# Reading an antibody interface, one candidate at a time

Target, the DUF6894 domain-containing protein from Brevundimonas: MTCGTAYHPLYRFALFGHHSAFCAEIAAATDDDAYREALRFMGELLKEGDTGRDDGFSYRVTVTAIDGRRICDITSCGANHASRD

Starting design, an antibody heavy-chain and light-chain variable pair: VH: EVQLVESGPALVKPTQTLTLTCSFSGFSLSTSGVQLSWIRQPPGKALEWLALIDGSDGLSYITYSSSLKTRLTISKDTSKSQVVLTMTNMDPVDTATYYCARSTFDEEDFAMAIDLWGRGTLVTVSS VL: QPVLTQPPSASGTPGQRVTISCSGSSSNGEVPGVSWYQQVPGTAPKLLIYGSDKRPSGVPDRFSGSKSATSASLAISGLQSEDEADYYCAAYVYIGGLGAVFGGGTKLTVL

Folding the sequences together gives this model.
Amino acid sequence: MTCGTAYHPLYRFALFGHHSAFCAEIAAATDDDAYREALRFMGELLKEGDTGRDDGFSYRVTVTAIDGRRICDITSCGANHASRD
Amino acid sequence: EVQLVESGPALVKPTQTLTLTCSFSGFSLSTSGVQLSWIRQPPGKALEWLALIDGSDGLSYITYSSSLKTRLTISKDTSKSQVVLTMTNMDPVDTATYYCARSTFDEEDFAMAIDLWGRGTLVTVSS
Amino acid sequence: QPVLTQPPSASGTPGQRVTISCSGSSSNGEVPGVSWYQQVPGTAPKLLIYGSDKRPSGVPDRFSGSKSATSASLAISGLQSEDEADYYCAAYVYIGGLGAVFGGGTKLTVL
Repeated sequence: MTCGTAYHPLYRFALFGHHSAFCAEIAAATDDDAYREALRFMGELLKEGDTGRDDGFSYRVTVTAIDGRRICDITSCGANHASRD
Repeated sequence: EVQLVESGPALVKPTQTLTLTCSFSGFSLSTSGVQLSWIRQPPGKALEWLALIDGSDGLSYITYSSSLKTRLTISKDTSKSQVVLTMTNMDPVDTATYYCARSTFDEEDFAMAIDLWGRGTLVTVSS
Repeated sequence: QPVLTQPPSASGTPGQRVTISCSGSSSNGEVPGVSWYQQVPGTAPKLLIYGSDKRPSGVPDRFSGSKSATSASLAISGLQSEDEADYYCAAYVYIGGLGAVFGGGTKLTVL
């Protein structure tokens, strides 16, 4: 179904971390949809990523609209004391 | 100075597992915003991205082409300055030149680019 | 999966200006920011343009890029015989994770 023309604006999606950083563009219908996708990515990153190998981690995910409006800024960090040798 | 060199078998039989190694030098994969990708190109056809890896020892962001995810594994050994791609269940349609490539995130320009390519290695899959 | 669409071929004569387009998926989404690569037959690709319109050091200024909401373009002015090559646009996109997509490529012939 294409109820009207489904125009999805692009947002600038970026990950910043100690050794991981990238950007990409994501199509989302609304600012809230872009924000929720960033939340889902952070959750998957923490679940699926190799976060238990170093003494700690720090991740920051940002979403910015093409016009420069900041949509969200999500951060996480942790320490892994069990990996000490 | 800065280089990427692909290595692996030139010939693989159908159903076998392909293992390709990218040896890199002149830069650190642990540098924030630097990744290595595998990209292939069947003869006379378009480039196709396969997988990407970054990060330091113990922390890596890894992602795969969704259509090939179940067949691909990417890993690294930073002590050897190597990244390894494994692709299972090879088929003649997988015949291609396989490239190792470096991408970088330029925060100032807010852009990603593949700024360094290896020479590529041709892998032929045939009986 | 997003698709980047390029014309399969383009041609021009020496001295002319040629443009190669790169358009987004068949859906109504915008085209992402792109990078452009030149591949001379038998060689690996090399970067010409990143960030849709930025030229890395060492690339002649007769190569330029531009982007609108639904299309990106590579322009080659002052066409030369050595420009005969395949040209690819590419984008980094997020689809549940970071991915890259390439256009189908455009074979440029210098007549």

Every structure and every outcome below is a model's computed view of the interface, not a laboratory measurement. Residues are numbered sequentially along each chain shown.

## The light-chain first and third loops

Q: The starting design is the first template, meaning the best design so far. Its light-chain Glu30 hydrogen-bonds to the target's Tyr7 and to the backbone of Leu10, and rests against both residues. Where is the light-chain Glu30→Met candidate predicted to land relative to the template?

A: Below it, so the template stays. Met30 still touches the target's Leu10, but both hydrogen bonds and the contact with Tyr7 are gone. The likely reason is that methionine's side chain cannot replace glutamate's polar bonds.

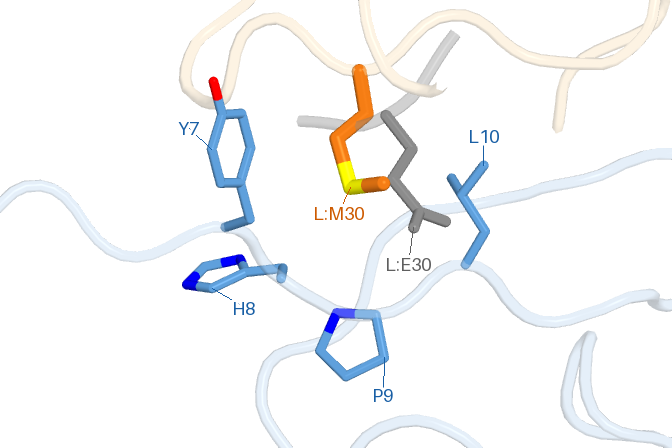
Close-up of light-chain Glu30→Met with the target's Tyr7, His8, Pro9 and Leu10; the old side chain is gray, the new one orange and the target blue. Dashes in these pictures mark polar contacts in a single prediction; the description keeps to bonds found in a majority of the models.

Q: Light-chain Asn28 sits in the same loop, against the target's Tyr7. Is light-chain Asn28→Phe predicted to be a neutral change as far as binding goes?

A: No, it is strongly detrimental, and the template is kept. The model cannot place this candidate on the target with any confidence, so there are no new contacts to interpret. One possibility is that a large, greasy ring suits this spot poorly.

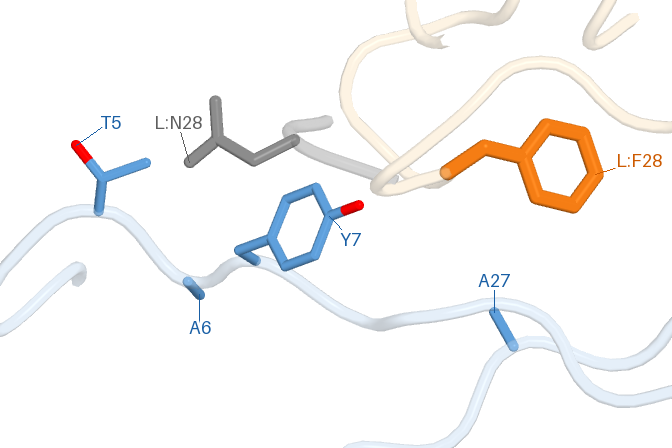
Close-up of light-chain Asn28→Phe, laid onto the earlier design's pose, with the target's Thr5, Ala6, Tyr7 and Ala27.

Q: Two substitutions now arrive together: light-chain Gly33→Arg and light-chain Gly96→Ile. Gly33 makes a hydrogen bond from its backbone to the target's Glu25, while Gly96 only grazes Glu37, Arg40 and Glu44. Which is predicted to bind the target more strongly, the candidate or the template?

A: The template. Arg33 forms a salt bridge with the target's Glu25, though it also lies near the like-charged Arg12. Ile96 finds no lasting contact, and light-chain Glu30 loses its bond to the backbone of Leu10. The pair does not reveal which substitution is responsible.

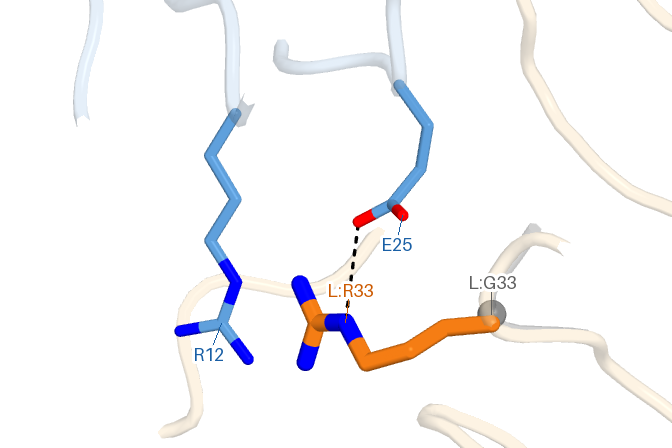
Close-up of light-chain Gly33→Arg with the target's Arg12 and Glu25.

Q: Next, light-chain Gly96 alone is altered, from the same template, where it lightly brushes the target's Glu37, Arg40 and Glu44. Does Gly96→Glu weaken or strengthen the predicted association?

A: It weakens it, and the template stands. Glu96 makes no steady contact, even with the target's basic Arg40 close by. Like Ile96 before it, the larger side chain seems to find no settled place here.

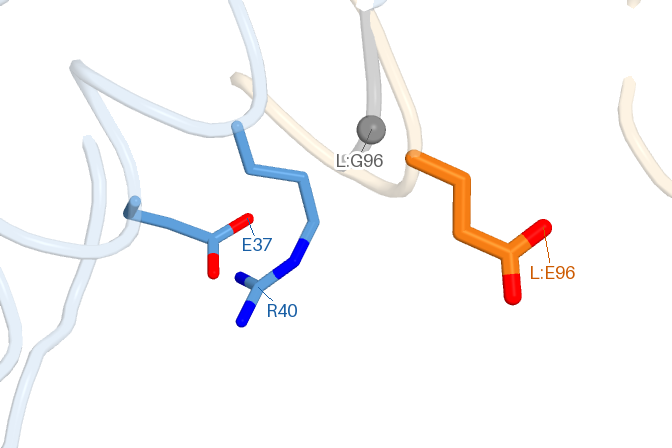
Close-up of light-chain Gly96→Glu with the target's Glu37 and Arg40.

Q: Heavy-chain Asp54→Glu is paired with light-chain Gly33→Lys. Asp54 hydrogen-bonds to the target's Ser20, and Gly33 bonds through its backbone to Glu25. Is recognition of the target predicted to suffer?

A: No, it is about the same, and the template is not replaced. Glu54 keeps the bond to the target's Ser20, as might be expected of an acid just one carbon longer. Lys33 loses the bond to Glu25 and lies against Arg12, whose charge it shares. Any separate effects of the two could be cancelling out.

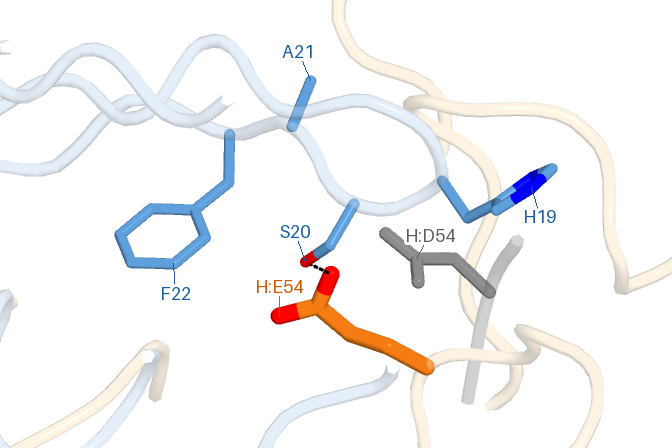
Close-up of heavy-chain Asp54→Glu with the target's His19, Ser20, Ala21 and Phe22.

Q: Light-chain Gly33→Arg returns, this time alone. The glycine still offers only its backbone bond to the target's Glu25. Where is this candidate predicted to land relative to the template?

A: Above it, so Arg33 is carried forward. Its side chain now lies along the target's Arg12, despite the like charges, and the backbone bond to Glu25 is lost. Extra contact surface may help, but these contacts do not fully explain the gain. Since Arg33 does well alone, Ile96 becomes the likelier burden in the earlier pair.

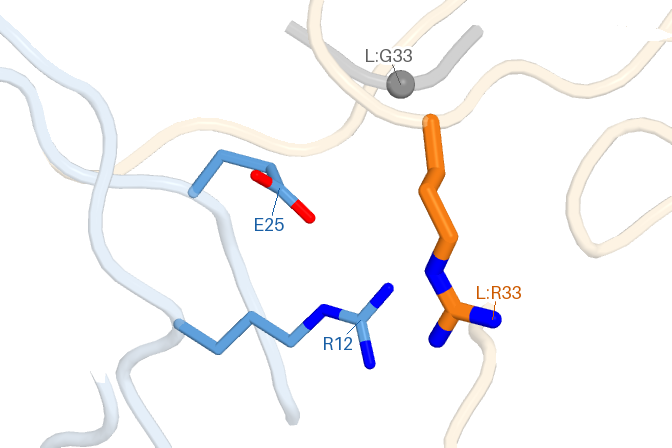
Close-up of light-chain Gly33→Arg with the target's Arg12 and Glu25.

## The heavy-chain loops and light-chain Tyr94

Q: Heavy-chain Met112, in the third loop, nestles against the target's Phe22 and Cys23. Is heavy-chain Met112→Glu predicted to be neutral for binding?

A: No, it is detrimental, and the template with Arg33 remains. Glu112 touches the same two target residues, so the contact list alone does not explain the drop. The probable cause is a negative charge placed against a greasy surface.

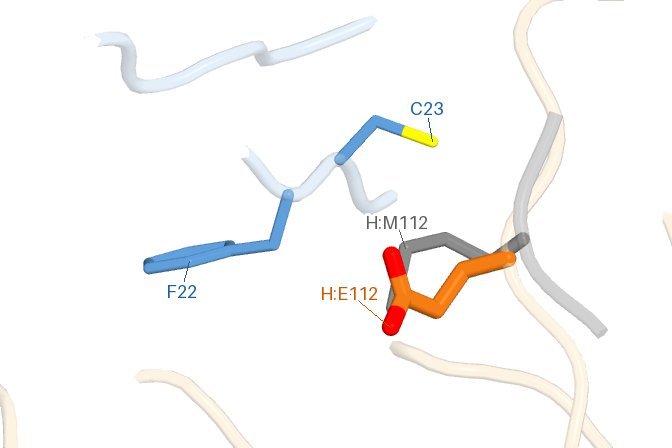
Close-up of heavy-chain Met112→Glu with the target's Phe22 and Cys23.

Q: Light-chain Tyr94 sits among the target's Phe13, Ile26, Glu37 and Phe41. It pairs backbone to backbone with Glu25 and hydrogen-bonds to Glu37. Rank light-chain Tyr94→His against the template: which is predicted to bind more strongly?

A: The template does, and it is retained. His94 keeps every one of those contacts, and the only shifts are at the heavy chain, where Ser32 loses its bond to the backbone of the target's Gly17. A smaller, more polar ring may simply fill this greasy site less well.

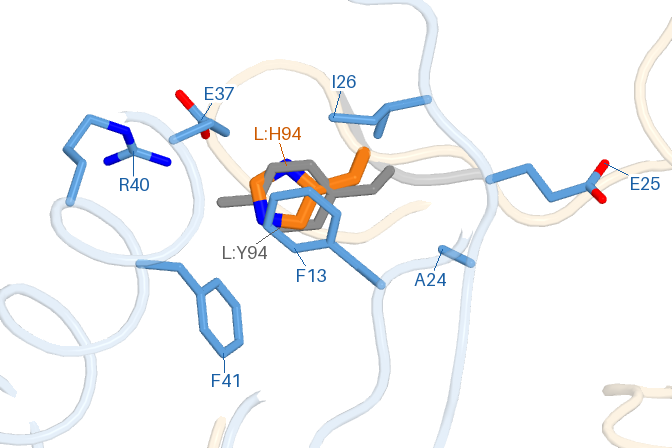
Close-up of light-chain Tyr94→His with the target's Phe13, Ala24, Glu25, Ile26, Glu37, Arg40 and Phe41.

Q: Heavy-chain Ser32→Arg and heavy-chain Phe105→Met come as a pair. Ser32 hydrogen-bonds to the backbone of the target's Gly17; Phe105 covers Phe16, Ala21, Phe22 and Cys23. Do they weaken or strengthen the predicted association?

A: They weaken it, so neither is adopted. Arg32 keeps its bond and adds contact with the target's Ala21, and Met105 still reaches all four residues. Contacts made by heavy-chain Asp54, Leu59 and Phe110 thin out, perhaps because the bulky, charged arginine disturbs its surroundings. The pair leaves the blame unassigned.

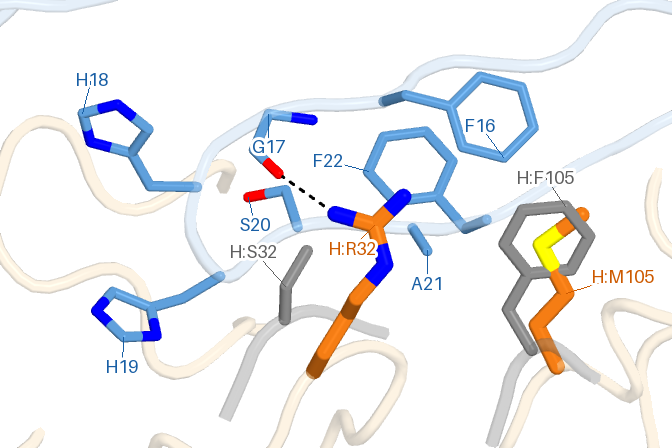
Close-up of heavy-chain Phe105→Met and Ser32→Arg with the target's Phe16, Gly17, His18, His19, Ser20, Ala21 and Phe22.

Q: Heavy-chain Gly33, in the first loop, only skims the target's Ala21. Does heavy-chain Gly33→Tyr compromise predicted recognition?

A: Yes, recognition is compromised, and the glycine stays. Tyr33 gains contact with the target's His19, Ser20 and Ala21. In exchange, neighbouring Ser32 loses its bond to the backbone of Gly17, and Asp54 and Leu59 each give up a contact. Crowding by the large side chain is a reasonable inference.

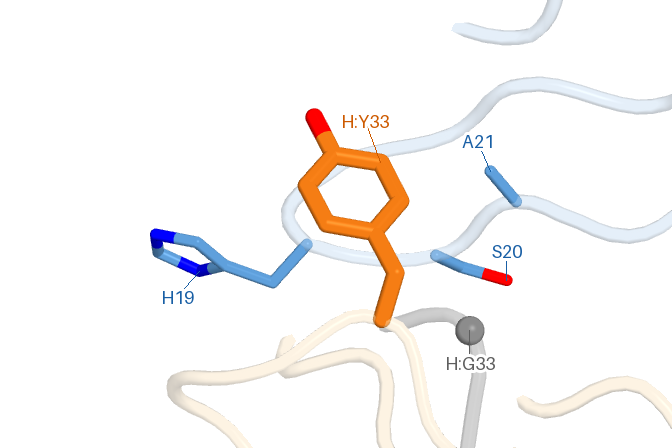
Close-up of heavy-chain Gly33→Tyr with the target's His19, Ser20 and Ala21.

Q: At the rim, heavy-chain Asp57 forms a salt bridge with the target's Arg53, and heavy-chain Leu59 touches His19, Gly49 and Asp50. Where is the candidate with Asp57→Glu and Leu59→Gly predicted to land relative to the template?

A: On par, so the template carries on unchanged. Glu57 merely skims the target's Arg53, and Gly59 hardly reaches Asp50. New hydrogen bonds appear nearby, from the backbone of heavy-chain Ser30 to His19 and from Ser56 to Asp50. These may offset what is lost.

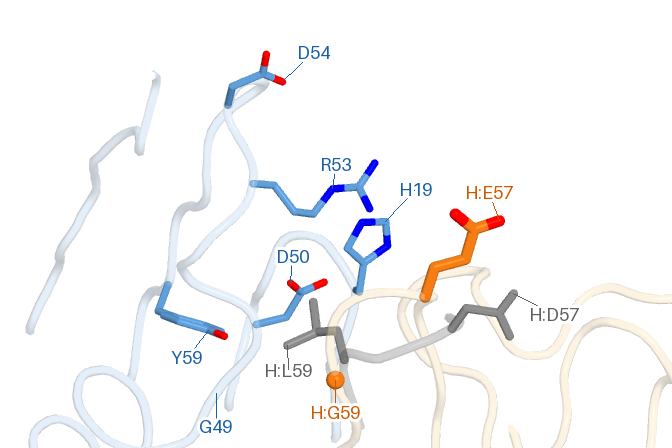
Close-up of heavy-chain Leu59→Gly and Asp57→Glu with the target's His19, Gly49, Asp50, Arg53, Asp54 and Tyr59.

## The third loops and their partners

Q: Heavy-chain Phe110 lies against the target's Arg12, Ala14 and Cys23. Light-chain Tyr92 touches Ala24 and pairs backbone to backbone with Glu25. Are heavy-chain Phe110→Leu and light-chain Tyr92→Phe, made together, predicted to be neutral?

A: No, they are beneficial, and both enter the template. Leu110 now meets the target's Phe16 instead of its three former partners. Phe92 keeps the backbone pairing but loses Ala24. The contacts are fewer, so they do not explain the improvement, and the credit stays shared.

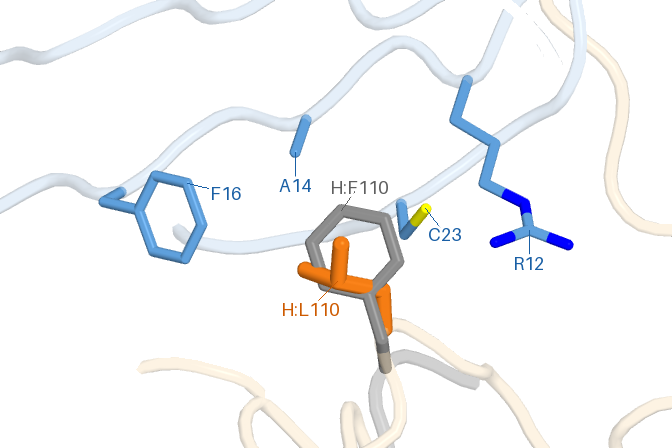
Close-up of heavy-chain Phe110→Leu with the target's Arg12, Ala14, Phe16 and Cys23.

Q: Heavy-chain Ser32→Thr joins light-chain Tyr94→Trp. Ser32 bonds to the backbone of the target's Gly17. Tyr94 touches Phe13, Ile26, Glu37 and Phe41, pairs with the backbone of Glu25, and hydrogen-bonds to Glu37 and Arg40. Which is predicted to bind more strongly, candidate or template?

A: The candidate, which becomes the new template. Thr32 bonds to the backbone of the target's His18 instead. Trp94 adds Phe22 to its greasy neighbours and keeps the Glu37 bond, though not the one to Arg40. The larger aromatic surface plausibly helps, but the pair cannot prove it.

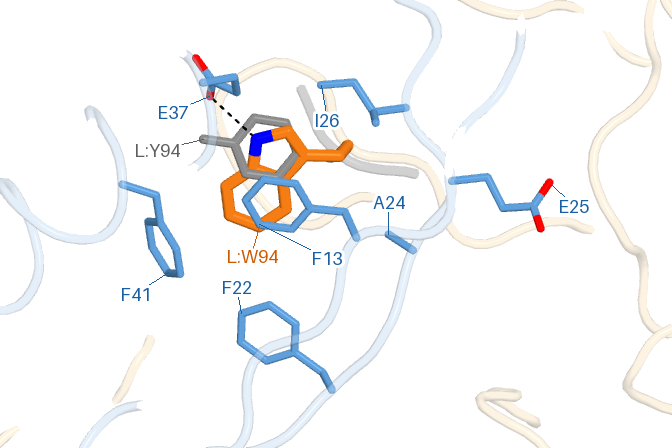
Close-up of light-chain Tyr94→Trp with the target's Phe13, Phe22, Ala24, Glu25, Ile26, Glu37 and Phe41.

Q: Heavy-chain Leu110 touches the target's Phe16, and light-chain Leu98 touches Phe22. Do heavy-chain Leu110→Asn and light-chain Leu98→Tyr weaken or strengthen the predicted association?

A: They weaken it greatly, and the template holds. Asn110 trades the target's Phe16 for Arg12, while Tyr98 keeps Phe22 and adds Ala24. Elsewhere, heavy-chain Gln35 loses its bond to the backbone of Ala21, and light-chain Arg33 loses contact with Glu25. Polar asparagine is a poor substitute beside Phe16, but the two changes remain entangled.

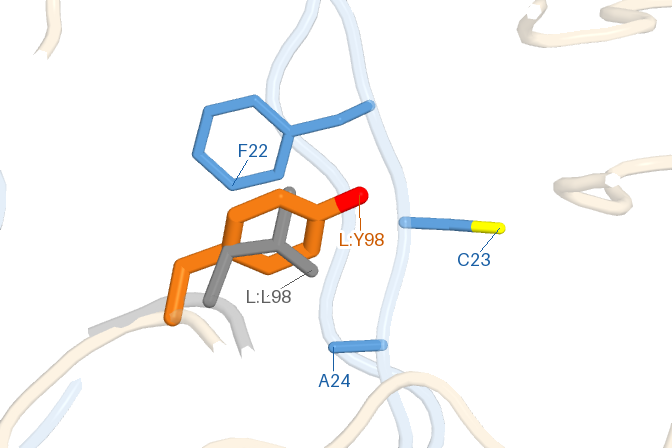
Close-up of light-chain Leu98→Tyr with the target's Phe22, Cys23 and Ala24.

Q: Heavy-chain Phe105, touching the target's Phe16, Ala21, Phe22 and Cys23, becomes Leu. Light-chain Asn28, now just grazing Ala6, Tyr7 and His8, becomes Phe. Does the Phe105→Leu and Asn28→Phe candidate compromise predicted recognition?

A: No, it is roughly unaffected, and the template is not replaced. Leu105 keeps the target's Ala21 and Phe22 but gives up Phe16 and Cys23, and Phe28 stays at the margin. Leucine is still greasy, which may be enough. Phe28 fares far worse alone in the starting design, so its effect appears to depend on context.

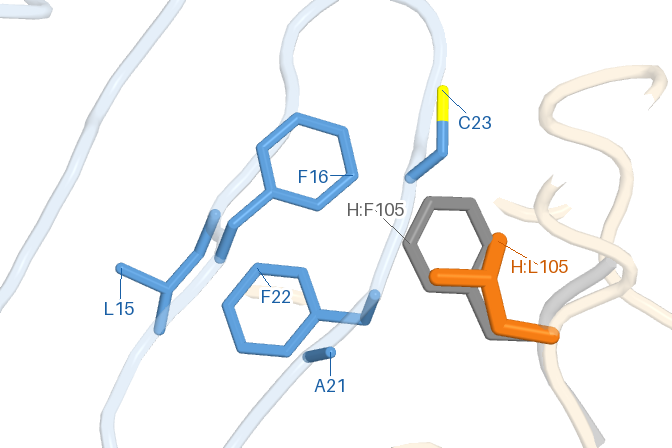
Close-up of heavy-chain Phe105→Leu with the target's Leu15, Phe16, Ala21, Phe22 and Cys23.

Q: Heavy-chain Phe105→Thr is combined with light-chain Leu98→Phe. Phe105 has the same four target partners as before, and Leu98 touches Phe22. Where is this candidate predicted to land relative to the template?

A: Far below it, so the template stays. Thr105 bonds to the backbone of the target's Ala21 but loses Phe16 and Cys23. Phe98 spreads over seven residues, from Phe13 to Phe41, yet the salt bridge between heavy-chain Asp57 and Arg53 disappears. Threonine's smaller, more polar side chain may cost greasy contact, and more contacts elsewhere evidently do not guarantee a better prediction.

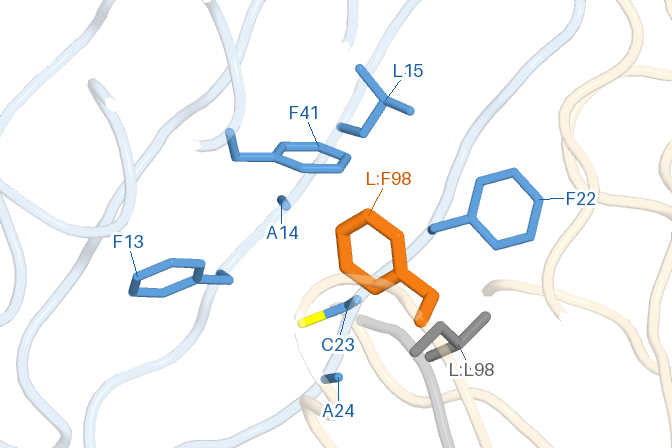
Close-up of light-chain Leu98→Phe with the target's Phe13, Ala14, Leu15, Phe22, Cys23, Ala24 and Phe41.

Q: Light-chain Arg33 now touches the target's Arg12 and Glu25, with both a salt bridge and a backbone hydrogen bond to Glu25. Light-chain Phe92 touches Ala24 and pairs with the backbone of Glu25. Are light-chain Arg33→Lys and Phe92→Met predicted to be neutral together?

A: No, they are detrimental, and the template is kept. Lys33 touches only the target's Arg12, losing every link to Glu25, while Met92 keeps all its contacts. The lost salt bridge is the likeliest reason, though the pair does not isolate it.

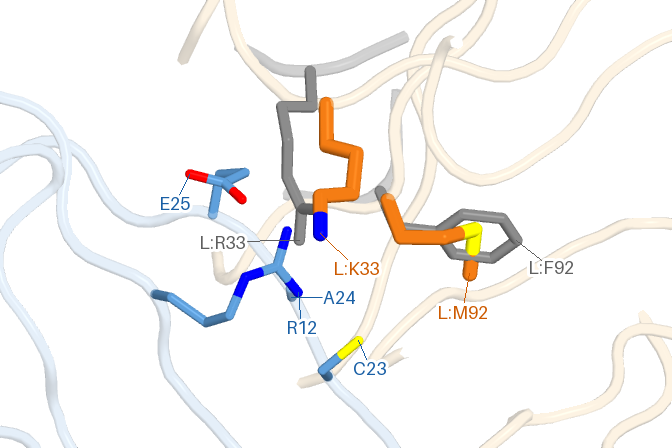
Close-up of light-chain Arg33→Lys and Phe92→Met with the target's Arg12, Cys23, Ala24 and Glu25.

## The overall best and what this target wants

The best design carries heavy-chain Ser32→Thr and Phe110→Leu with light-chain Gly33→Arg, Tyr92→Phe and Tyr94→Trp, and is predicted to bind far better than the starting design: VH: EVQLVESGPALVKPTQTLTLTCSFSGFSLSTTGVQLSWIRQPPGKALEWLALIDGSDGLSYITYSSSLKTRLTISKDTSKSQVVLTMTNMDPVDTATYYCARSTFDEEDLAMAIDLWGRGTLVTVSS VL: QPVLTQPPSASGTPGQRVTISCSGSSSNGEVPRVSWYQQVPGTAPKLLIYGSDKRPSGVPDRFSGSKSATSASLAISGLQSEDEADYYCAAFVWIGGLGAVFGGGTKLTVL

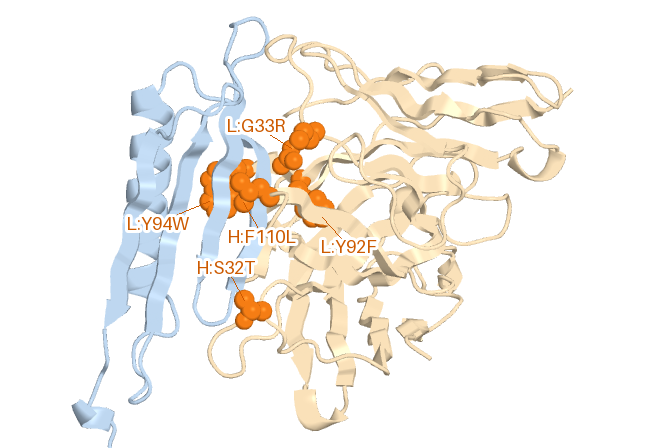
The whole final complex, with the target pale blue, the binder pale orange and the side chains that differ from the start as orange spheres.

The predictions favor a greasy centre built around the target's Phe22. Heavy-chain Met112 and light-chain Trp94 and Leu98 all meet there, and heavy-chain Phe105 extends the patch to Phe16. A charge at 112 is disfavored, and so is a smaller, polar ring at 94. At 105, leucine looks tolerable and threonine risky, though each was tried only in a pair. At heavy-chain 110, leucine appears to suit better than asparagine, with the same caution.

Around that centre, the predictions favor well-placed polar groups. Light-chain Glu30 should keep its bonds to the target's Tyr7 and Leu10. Light-chain 33 favors arginine, the one substitution shown to help on its own, perhaps because it can reach Glu25. Heavy-chain 32 seems to want a small residue able to hydrogen-bond, such as serine or threonine.

Bulk is best avoided at heavy-chain Gly33 and light-chain Gly96. The rim at heavy-chain 57 and 59 looks more forgiving.